# Reading a Nanobody Interface: Substitutions Against an RNase P Protein

The target is the ribonuclease P protein component from a Chloroflexota bacterium, the protein partner of the RNA enzyme that trims precursor tRNAs. The binder is a nanobody, a single antibody domain that reaches its target mostly through three loops, CDR1, CDR2 and CDR3.

The site poses a mixed chemical problem. Nonpolar target residues (I32, A33, P34, L78, L109) lie close to charged ones: basic R21 and acidic E19, E75 and D111. Loops carrying G77 and G108 run alongside. A binder has to cover the greasy surface without leaving the charges badly matched. At each position, then, ask which matters more: a charge, a polar group or a nonpolar surface.

Structures and outcomes here are all computed; nothing was measured in a laboratory. Each step tests one or more substitutions on the baseline, the best design so far. Residues are numbered sequentially along each chain shown, not by an antibody scheme.

Target sequence: MRRELRLRRPQDFQRLRREGRVYRRPGLLLSIAPNDLSHNRYGIIVGKRIGNAVQRNRLRRQLRAVLTTFHPQLEPGLDMVWIVQKPLKGQPYPVIVRTVNDLLLQAGLVDGTVIP

Starting binder: QVQLAESGGGLVQPGGSLRLSCSASGGSVEFYKRGWYRQAPGKQRELVASIGYLGSSNTNYADSVKGRFTISRDNVEKRVYLEMNNLKPEDTAVYYCNARRGSTEYWGQGTQVTVSS

Modelled complex:
Amino acid sequence: MRRELRLRRPQDFQRLRREGRVYRRPGLLLSIAPNDLSHNRYGIIVGKRIGNAVQRNRLRRQLRAVLTTFHPQLEPGLDMVWIVQKPLKGQPYPVIVRTVNDLLLQAGLVDGTVIP
Amino acid sequence: QVQLAESGGGLVQPGGSLRLSCSASGGSVEFYKRGWYRQAPGKQRELVASIGYLGSSNTNYADSVKGRFTISRDNVEKRVYLEMNNLKPEDTAVYYCNARRGSTEYWGQGTQVTVSS
Repeated sequence: MRRELRLRRPQDFQRLRREGRVYRRPGLLLSIAPNDLSHNRYGIIVGKRIGNAVQRNRLRRQLRAVLTTFHPQLEPGLDMVWIVQKPLKGQPYPVIVRTVNDLLLQAGLVDGTVIP
Repeated sequence: QVQLAESGGGLVQPGGSLRLSCSASGGSVEFYKRGWYRQAPGKQRELVASIGYLGSSNTNYADSVKGRFTISRDNVEKRVYLEMNNLKPEDTAVYYCNARRGSTEYWGQGTQVTVSS
């Protein structure tokens, strides 16, 4: 995922925490707020309670890969923070894809079951 | 593609009131900043009022309408409103609603408001 598409600054995560609209599914939360950019930005939070460093990094890589595949079909101008919860730990990749798709659908950002 | 349509314009006497409505179709407008702009003959389009996706906690008004106009939004009905009170002849213009997110922007066709004796 390209560097400019990553939400990285602590103040941006804080803004999403305070002002984001939240959508949830078992294992994953999505917080969304508009930005003033010509592109979307994606942040990923995997808390220390989810697992050890190896497990957390694997989850980040998997989620980042899924978001990269959805990115081209999403309209620009949103900051999104994806927050991993315990039920996602150990789930196979297709379940992660479905969970992301379901949250995007719930938020009205995709028009149906669109799995890239 | 989002499509916007204004309604509620018309002729009103000075001191009167009107309520403009802006409907949206063809997509979600939930995360868009919404606004009302106006353009009088021979003048440039100017911002009247704007409202962020969080609603009443994030509103902005032109100085000329503060205290008289109120913007609001209803995300369920996909509508934005402009309540206009104590109207003055200088409020006469075509009023346009707007939806903006990042570099994406949509406009309605406009509705005429005329304030005259």

## E30R, Y32Q and L54R

In the starting binder, E30 in CDR1 pairs its negative charge with target R21 and hydrogen-bonds to target Y23. Y32, also in CDR1, hydrogen-bonds to target E75. L54 in CDR2 rests against target E19. This step changes all three.

Does the trio E30R, Y32Q and L54R make this binder stickier to the target?

Prediction: no, less sticky. The baseline stays as it was. The model gives no trustworthy placement for the new side chains, so their contacts can't be read. One plausible factor is charge: R30 would put a positive group where E30 had faced the positive R21. The three changes came together, so none can be blamed alone.

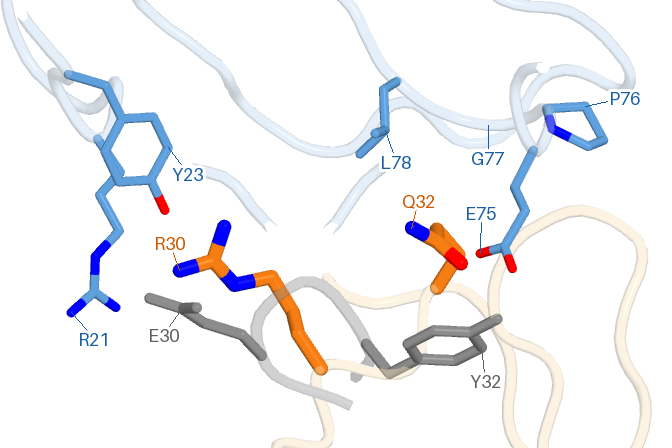
Close-up of E30R and Y32Q, with the old side chains in gray, the new ones in orange and target residues R21, Y23, E75, P76, G77 and L78 in blue. Only one of the repeated predictions is pictured each time, with dashes for its possible hydrogen bonds; the text goes by what most predictions agree on, which may be fewer bonds.

## R101K and G102F

R101 in CDR3 forms a salt bridge with target E75, hydrogen-bonds to the backbone of P76 and lies along G77 and L78. Its neighbor G102 makes only slight contact with target N35, D36, L37 and G77. Here lysine replaces the arginine and phenylalanine the glycine.

In what direction, if any, would R101K plus G102F move binding to the target?

Prediction: downward. The baseline is unchanged. Neither new side chain is placed with confidence. Lysine keeps the positive charge, so the bulk of phenylalanine in place of glycine may be the problem, but the pair doesn't separate the two effects.

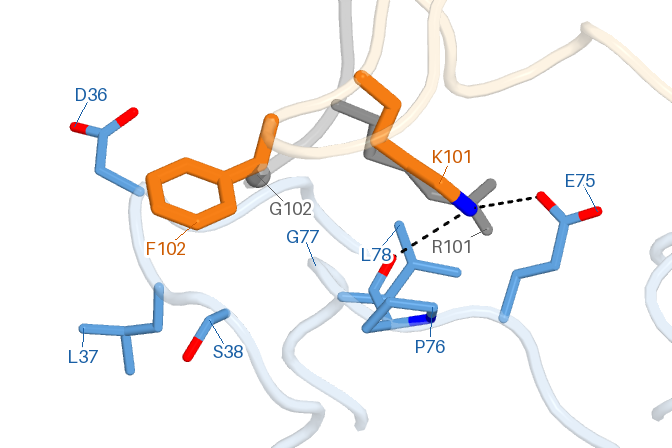
Close-up of R101K and G102F beside target residues D36, L37, S38, E75, P76, G77 and L78.

## Y53F

Y53 in CDR2 hydrogen-bonds to the backbone of target E19 while its ring lies against A33 and P34. Phenylalanine keeps the ring and drops the hydroxyl.

What's the effect of Y53F on binding to the target?

Prediction: positive. Y53F is carried forward into the new baseline. The hydrogen bond to E19 disappears, F53 keeps its contact with A33 and P34, and F31 in CDR1 now also reaches target L109. A likely reason is that a fully nonpolar ring suits this nonpolar patch better than one carrying a hydroxyl.

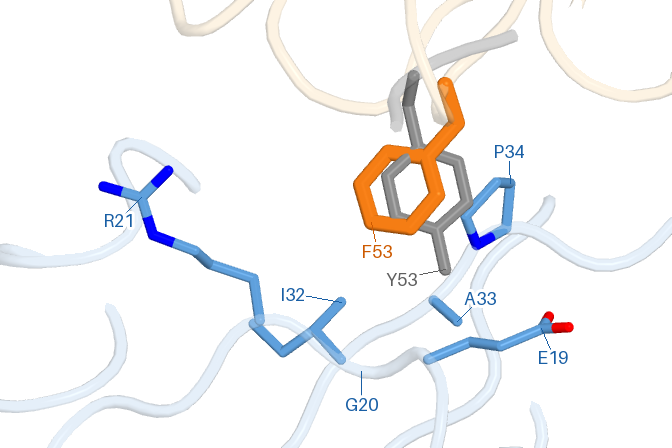
Close-up of Y53F with target residues E19, G20, R21, I32, A33 and P34.

## Y106F

Y106 sits near the end of CDR3 and only grazes target E75. The substitution again removes a tyrosine hydroxyl, this time beside an acidic residue.

I'd be thankful to know: does the Y106F variant lose or gain affinity relative to the baseline?

Prediction: it loses affinity. Y106 stays. F106 has no lasting contact with the target. The hydroxyl may have been useful near the charged E75, though the original contact is so slight that this explanation is tentative.

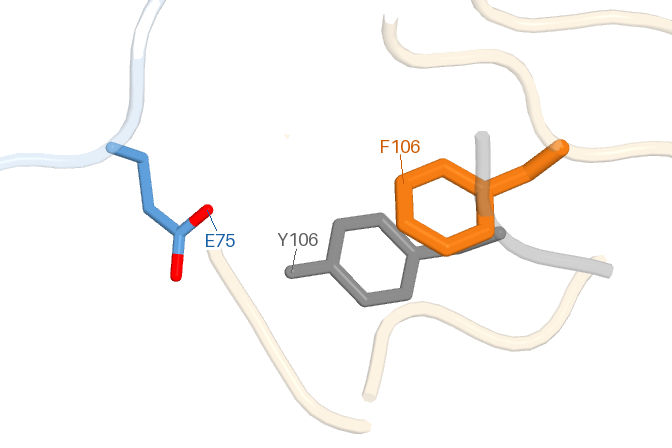
Close-up of Y106F and target residue E75.

## R101L

R101 still holds its salt bridge with target E75, hydrogen-bonds to the backbone of E75 and P76, and lies along G77 and L78. Leucine gives up the charge and all of that hydrogen bonding.

Could R101L boost the binder's hold on the target?

Prediction: yes, it likely boosts binding. L101 joins the baseline. It settles against P34, G77 and L78, and F53 now touches R21 as well. The probable reason is that a nonpolar side chain matches P34 and L78, and that this match outweighs the lost salt bridge in the prediction.

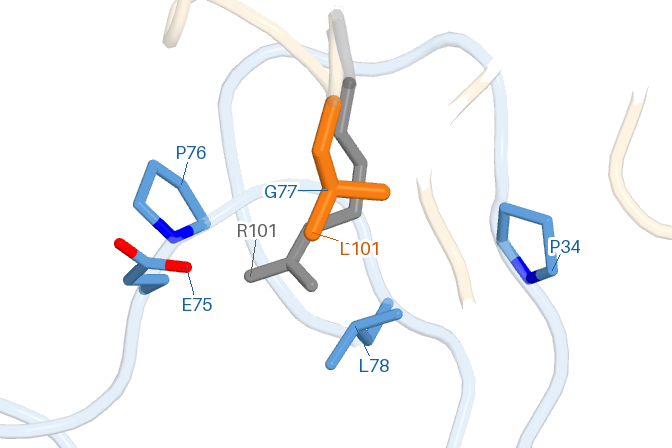
Close-up of R101L with target residues P34, E75, P76, G77 and L78.

## E30R, Y32L and L101R

E30 pairs with target R21 and hydrogen-bonds to Y23, Y32 hydrogen-bonds to E75, and L101 covers P34, G77 and L78. This step makes position 30 basic, makes position 32 nonpolar and returns arginine to position 101.

Does this combination make the binder stickier to the target?

Prediction: no, far less sticky. The baseline holds. None of the three new side chains has a dependable modelled position. The likeliest contributor is again charge, with R30 placed near the positive R21, but the trio can't be split.

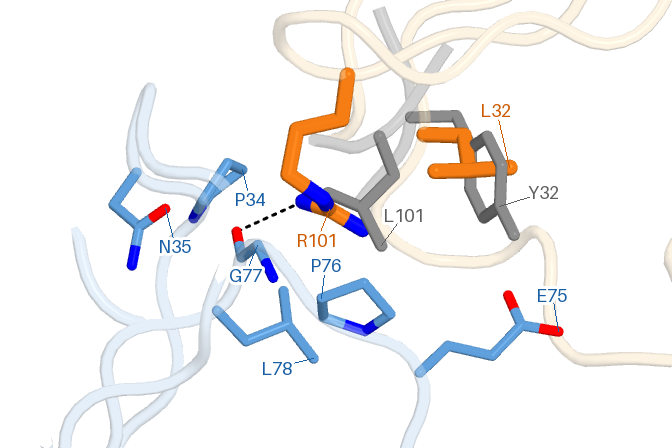
Close-up of L101R and Y32L near target residues P34, N35, E75, P76, G77 and L78.

## S28T, F53Y and L101I

S28 in CDR1 makes slight contact with target A107 and G108. F53 touches R21, A33 and P34, while L101 covers P34, G77 and L78. The changes are small: an added methyl group, a restored hydroxyl and a differently branched side chain of the same size.

In what direction, if any, would these three move binding?

Prediction: steeply downward. The baseline is kept. Several contacts are actually gained: T28 meets L109, Y53 recovers its hydrogen bond to the backbone of E19, and G102 and S103 form backbone hydrogen bonds with N35 and L37. But I101 loses P34, and E30 loses R21 and Y23 altogether. That lost charge pairing may explain part of the drop; which substitution caused it remains open.

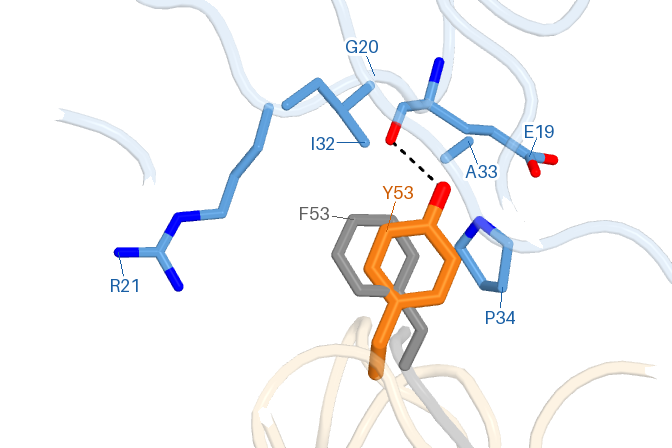
Close-up of F53Y with target residues E19, G20, R21, I32, A33 and P34.

## F31L, F53L and S103G

F31 is the broadest nonpolar contact in CDR1, touching target R21, Y23, I32, L78 and L109. F53 covers R21, A33 and P34. S103 in CDR3 has no steady contact. Two aromatic rings become leucines, and the serine becomes glycine.

What's the effect of this trio on binding?

Prediction: negative, and strongly so. Both phenylalanines remain in the baseline. The new side chains can't be placed reliably. Leucine is nonpolar too, so the likely loss is the broad, flat surface of the aromatic rings, though the trial doesn't show which ring matters more.

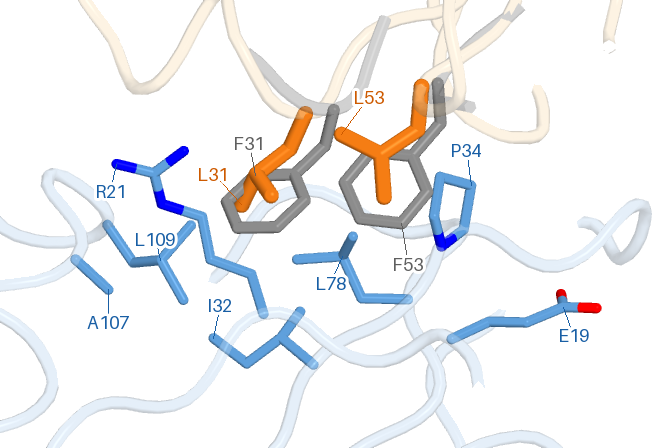
Close-up of F31L and F53L with target residues E19, R21, I32, P34, L78, A107 and L109.

## F53S, L54M and G102Y

F53 lies on target R21, A33 and P34, its neighbor L54 rests against E19, and G102 grazes L37 and G77. Serine, methionine and tyrosine take their places.

I'd be glad to learn whether this variant loses or gains affinity relative to the baseline.

Prediction: it loses affinity, by a large margin. The baseline stands. S53 only brushes P34. M54 shifts to G20, R21 and P34, and Y102 finds L37, while L101 lets go of P34. The new contacts don't make up for the losses; a small polar serine probably can't cover the surface that phenylalanine did.

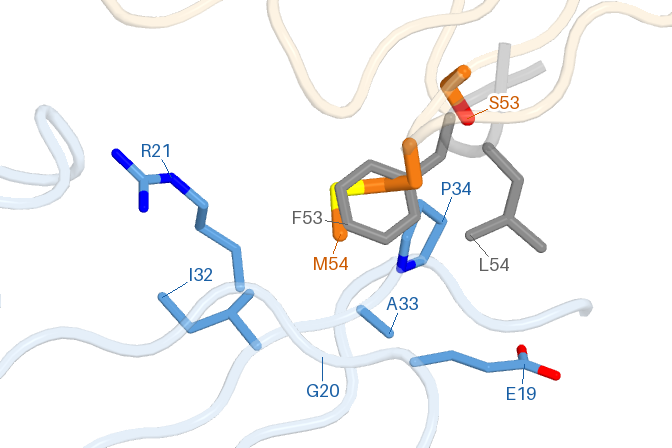
Close-up of L54M and F53S with target residues E19, G20, R21, I32, A33 and P34.

## L54M

This step tests the methionine by itself. L54 rests against target E19, and methionine is also nonpolar, but longer and more flexible.

Could L54M boost binding to the target?

Prediction: no, it likely reduces binding. L54 stays. M54 still rests against E19, but the neighboring F53 loses its contact with R21. The greater flexibility of methionine may disturb this stretch of CDR2.

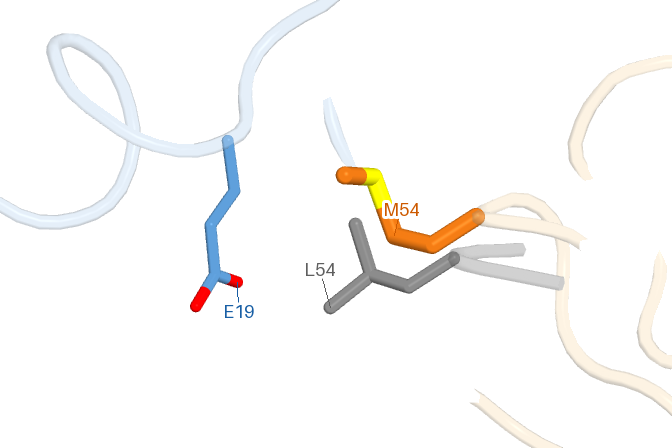
Close-up of L54M against target residue E19.

## G27R and T104S

G27, at the start of CDR1, has no steady contact with the target. T104 in CDR3 just touches P76. Arginine brings length and positive charge to position 27, while serine trims a methyl group from position 104.

Does G27R with T104S make the binder stickier to the target?

Prediction: yes, stickier. Both substitutions enter the baseline. R27 forms a salt bridge with D111 and hydrogen-bonds to the backbone of Q73. S28 gains contact with E75 and a backbone hydrogen bond with G108. S104 touches P76 as lightly as before. Opposite charges at R27 and D111 offer a plausible reason, but the pair was tested together.

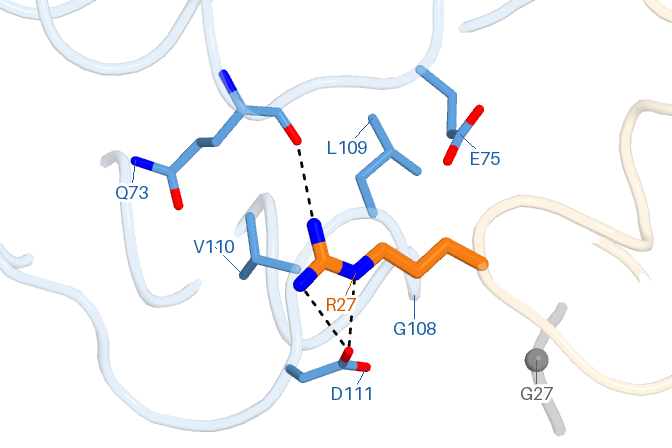
Close-up of G27R with target residues Q73, E75, G108, L109, V110 and D111.

## E30W

In the current baseline E30 makes only loose contact with target R21, Y23 and A107. Tryptophan swaps its negative charge for a large aromatic surface.

In what direction, if any, would E30W move binding?

Prediction: downward. E30 stays. W30 and F31 both lie against R21, but R27 loses D111 and S28 loses E75. Removing an acidic group close to the basic R21 is a likely cost, and the extra aromatic contact doesn't repay it.

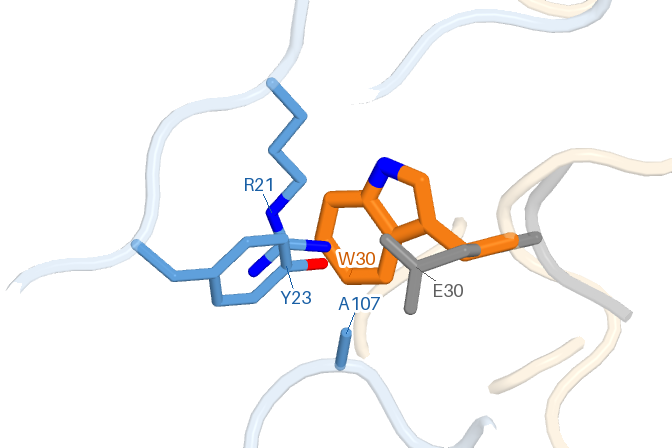
Close-up of E30W with target residues R21, Y23 and A107.

## L101G

L101 covers target P34, G77 and L78. Glycine removes the side chain entirely.

What's the effect of L101G on binding?

Prediction: negative, with a large drop. L101 is retained. G101 merely brushes G77. In CDR1, the backbones of R27 and S28 now hydrogen-bond to E75 and F31 touches R21, but R27 loses its bond to Q73 and S28 its link to G108. The simplest inference is that the nonpolar cover over P34 and L78 is gone.

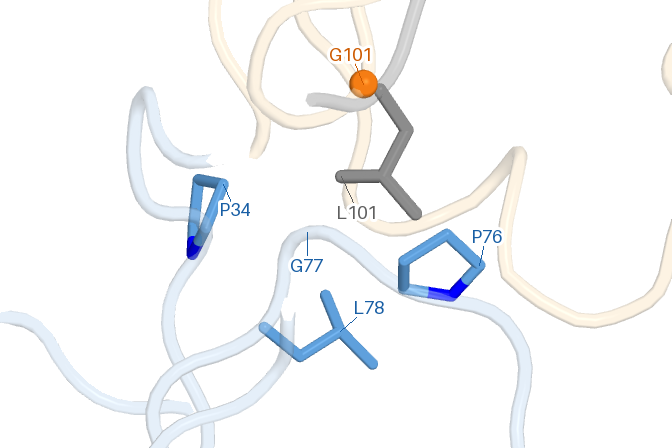
Close-up of L101G with target residues P34, P76, G77 and L78.

## R27N

R27 holds its salt bridge with target D111 and its hydrogen bond to the backbone of Q73. Asparagine is shorter and uncharged.

Does the R27N variant lose or gain affinity relative to the baseline?

Prediction: neither gain nor loss. The baseline keeps R27. N27 gives up the polar contacts and rests against L109 and V110 instead. The new contacts may offset the lost salt bridge, so that bridge looks helpful at most, not essential.

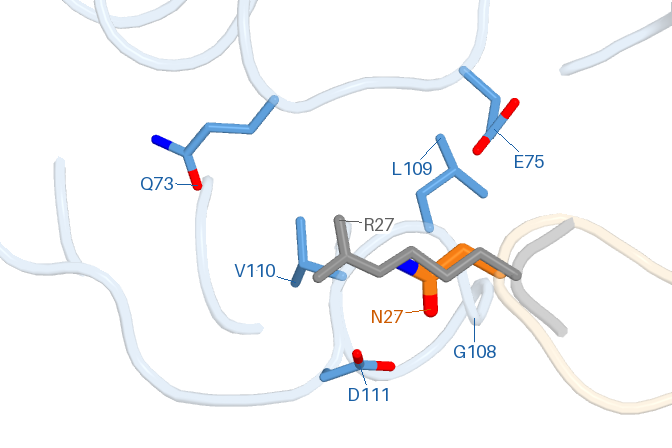
Close-up of R27N with target residues Q73, E75, G108, L109, V110 and D111.

## L54F

L54 rests against target E19. Phenylalanine offers a larger, aromatic side chain at the same spot.

Could L54F boost binding to the target?

Prediction: no, it likely reduces binding. L54 remains. F54 touches E19 just as leucine did, so the listed contacts don't explain the loss. The added bulk may simply fit poorly.

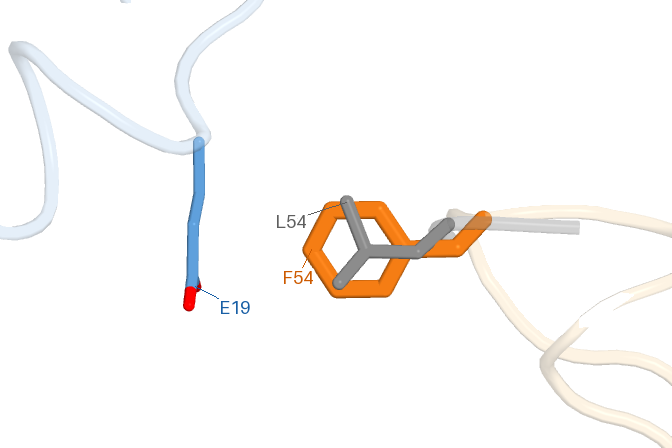
Close-up of L54F and target residue E19.

## E30G, Y32P and G102K

E30 lies loosely near target R21, Y23 and A107, Y32 grazes E75, and G102 grazes N35, L37 and G77. Glycine, proline and lysine replace them.

Does this trio make the binder stickier to the target?

Prediction: no, much less sticky. The baseline is untouched. The model is unsure where any of the new residues sit. Proline restricts a backbone and glycine loosens it, so a disturbed CDR1 is one possible reason, but the effects can't be separated.

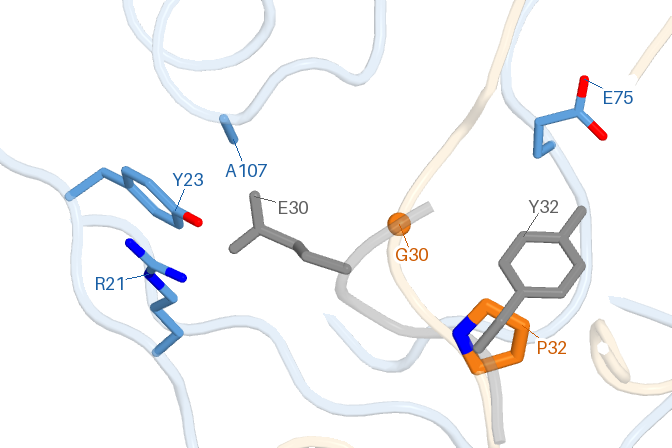
Close-up of E30G and Y32P, the variant laid onto the earlier design's pose, with target residues R21, Y23, E75 and A107.

## E30D, G102A and S103D

E30 is still only loosely in touch with target R21, Y23 and A107. G102 grazes N35, L37 and G77, while S103 rests against S38. Aspartate keeps the negative charge at position 30 on a shorter side chain, alanine adds one methyl group at 102, and a new negative charge arrives at 103.

In what direction, if any, would these three move binding?

Prediction: upward. All three join the baseline. D30 forms a salt bridge with R21, and A102 rests against P76. On the other side of the ledger, D103 barely meets S38 and L101 loses P34. The restored charge pairing at R21 is a likely contributor, but the shares of the three remain unknown.

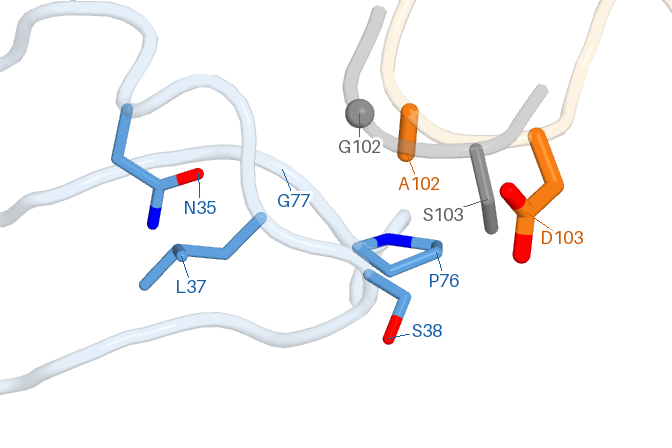
Close-up of G102A and S103D with target residues N35, L37, S38, P76 and G77.

## R27L, F31Y and F53Y

R27 pairs with target D111 and hydrogen-bonds to the backbone of Q73. F31 covers Y23, I32, L78 and L109, and F53 covers R21, A33 and P34. Leucine removes the charge at 27, and each phenylalanine gains a hydroxyl.

What's the effect of this trio on binding?

Prediction: negative, by a wide margin. The baseline stands. L27 rests against L109, V110 and D111. Y31 adds a hydrogen bond to Y23, and Y53 one to the backbone of E19. More hydrogen bonds, then, but weaker predicted binding: placing hydroxyls at a largely nonpolar surface may cost more than those bonds return.

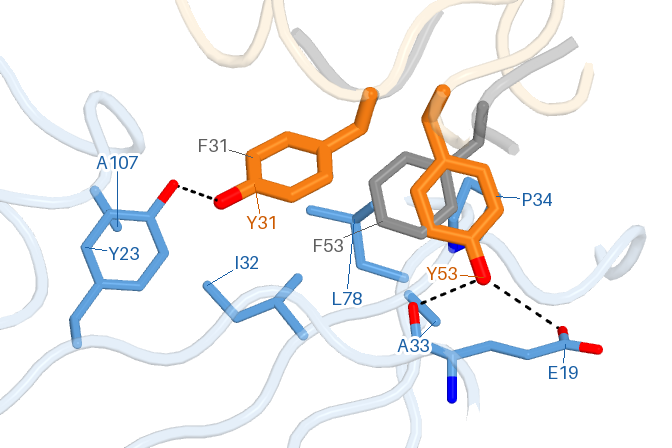
Close-up of F31Y and F53Y with target residues E19, Y23, I32, A33, P34, L78 and A107.

## The final design

The best design is the baseline that took in E30D, G102A and S103D. It also carries Y53F, R101L, G27R and T104S, and its predicted binding is far better than that of the starting binder.

Final binder: QVQLAESGGGLVQPGGSLRLSCSASGRSVDFYKRGWYRQAPGKQRELVASIGFLGSSNTNYADSVKGRFTISRDNVEKRVYLEMNNLKPEDTAVYYCNARLADSEYWGQGTQVTVSS

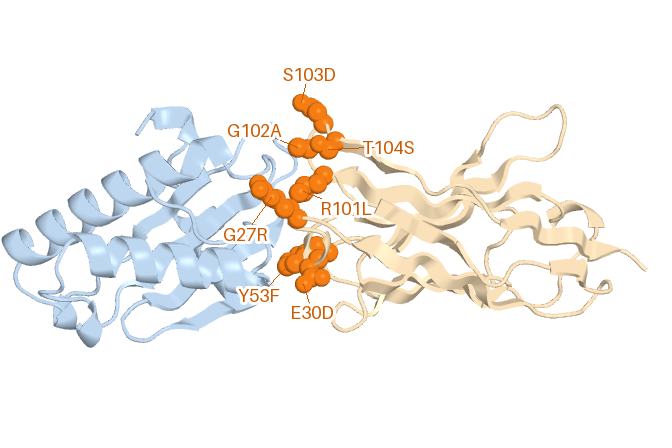
The whole final complex, with the target in pale blue, the binder in pale orange and the side chains that differ from the start shown as orange spheres.

## What this target wants from a binder

The predictions favor a nonpolar center. Position 53 should be phenylalanine: it beats tyrosine in a direct comparison, and the groups that put tyrosine, leucine or serine there all fall far behind. Position 101 wants leucine, which outdoes arginine and, by a wide margin, glycine when each is compared alone. Phenylalanine at 31 looks valuable too, though leucine and tyrosine were tried there only alongside other changes.

Leucine suits position 54. Methionine and phenylalanine each do worse alone, even though they keep the contact with E19.

Around that center, charge should match charge. Position 30 favors an acidic side chain facing R21: tryptophan loses on its own, and arginine and glycine appear only in losing groups. Aspartate came in with a winning group, so its edge over glutamate isn't proven. At position 27, arginine can pair with D111, but asparagine is predicted to do equally well.

Keep the tyrosines near E75. Y106F loses alone, while Y32 was replaced only within losing groups. At 102, alanine belongs to a winning group, and the larger phenylalanine, tyrosine and lysine to losing ones, so small is the safer choice there. The separate effects of S103D and T104S remain unknown.

Above all, avoid counting hydrogen bonds and salt bridges as if each were a gain. Y53F and R101L both give up polar contacts, and both are predicted to improve binding.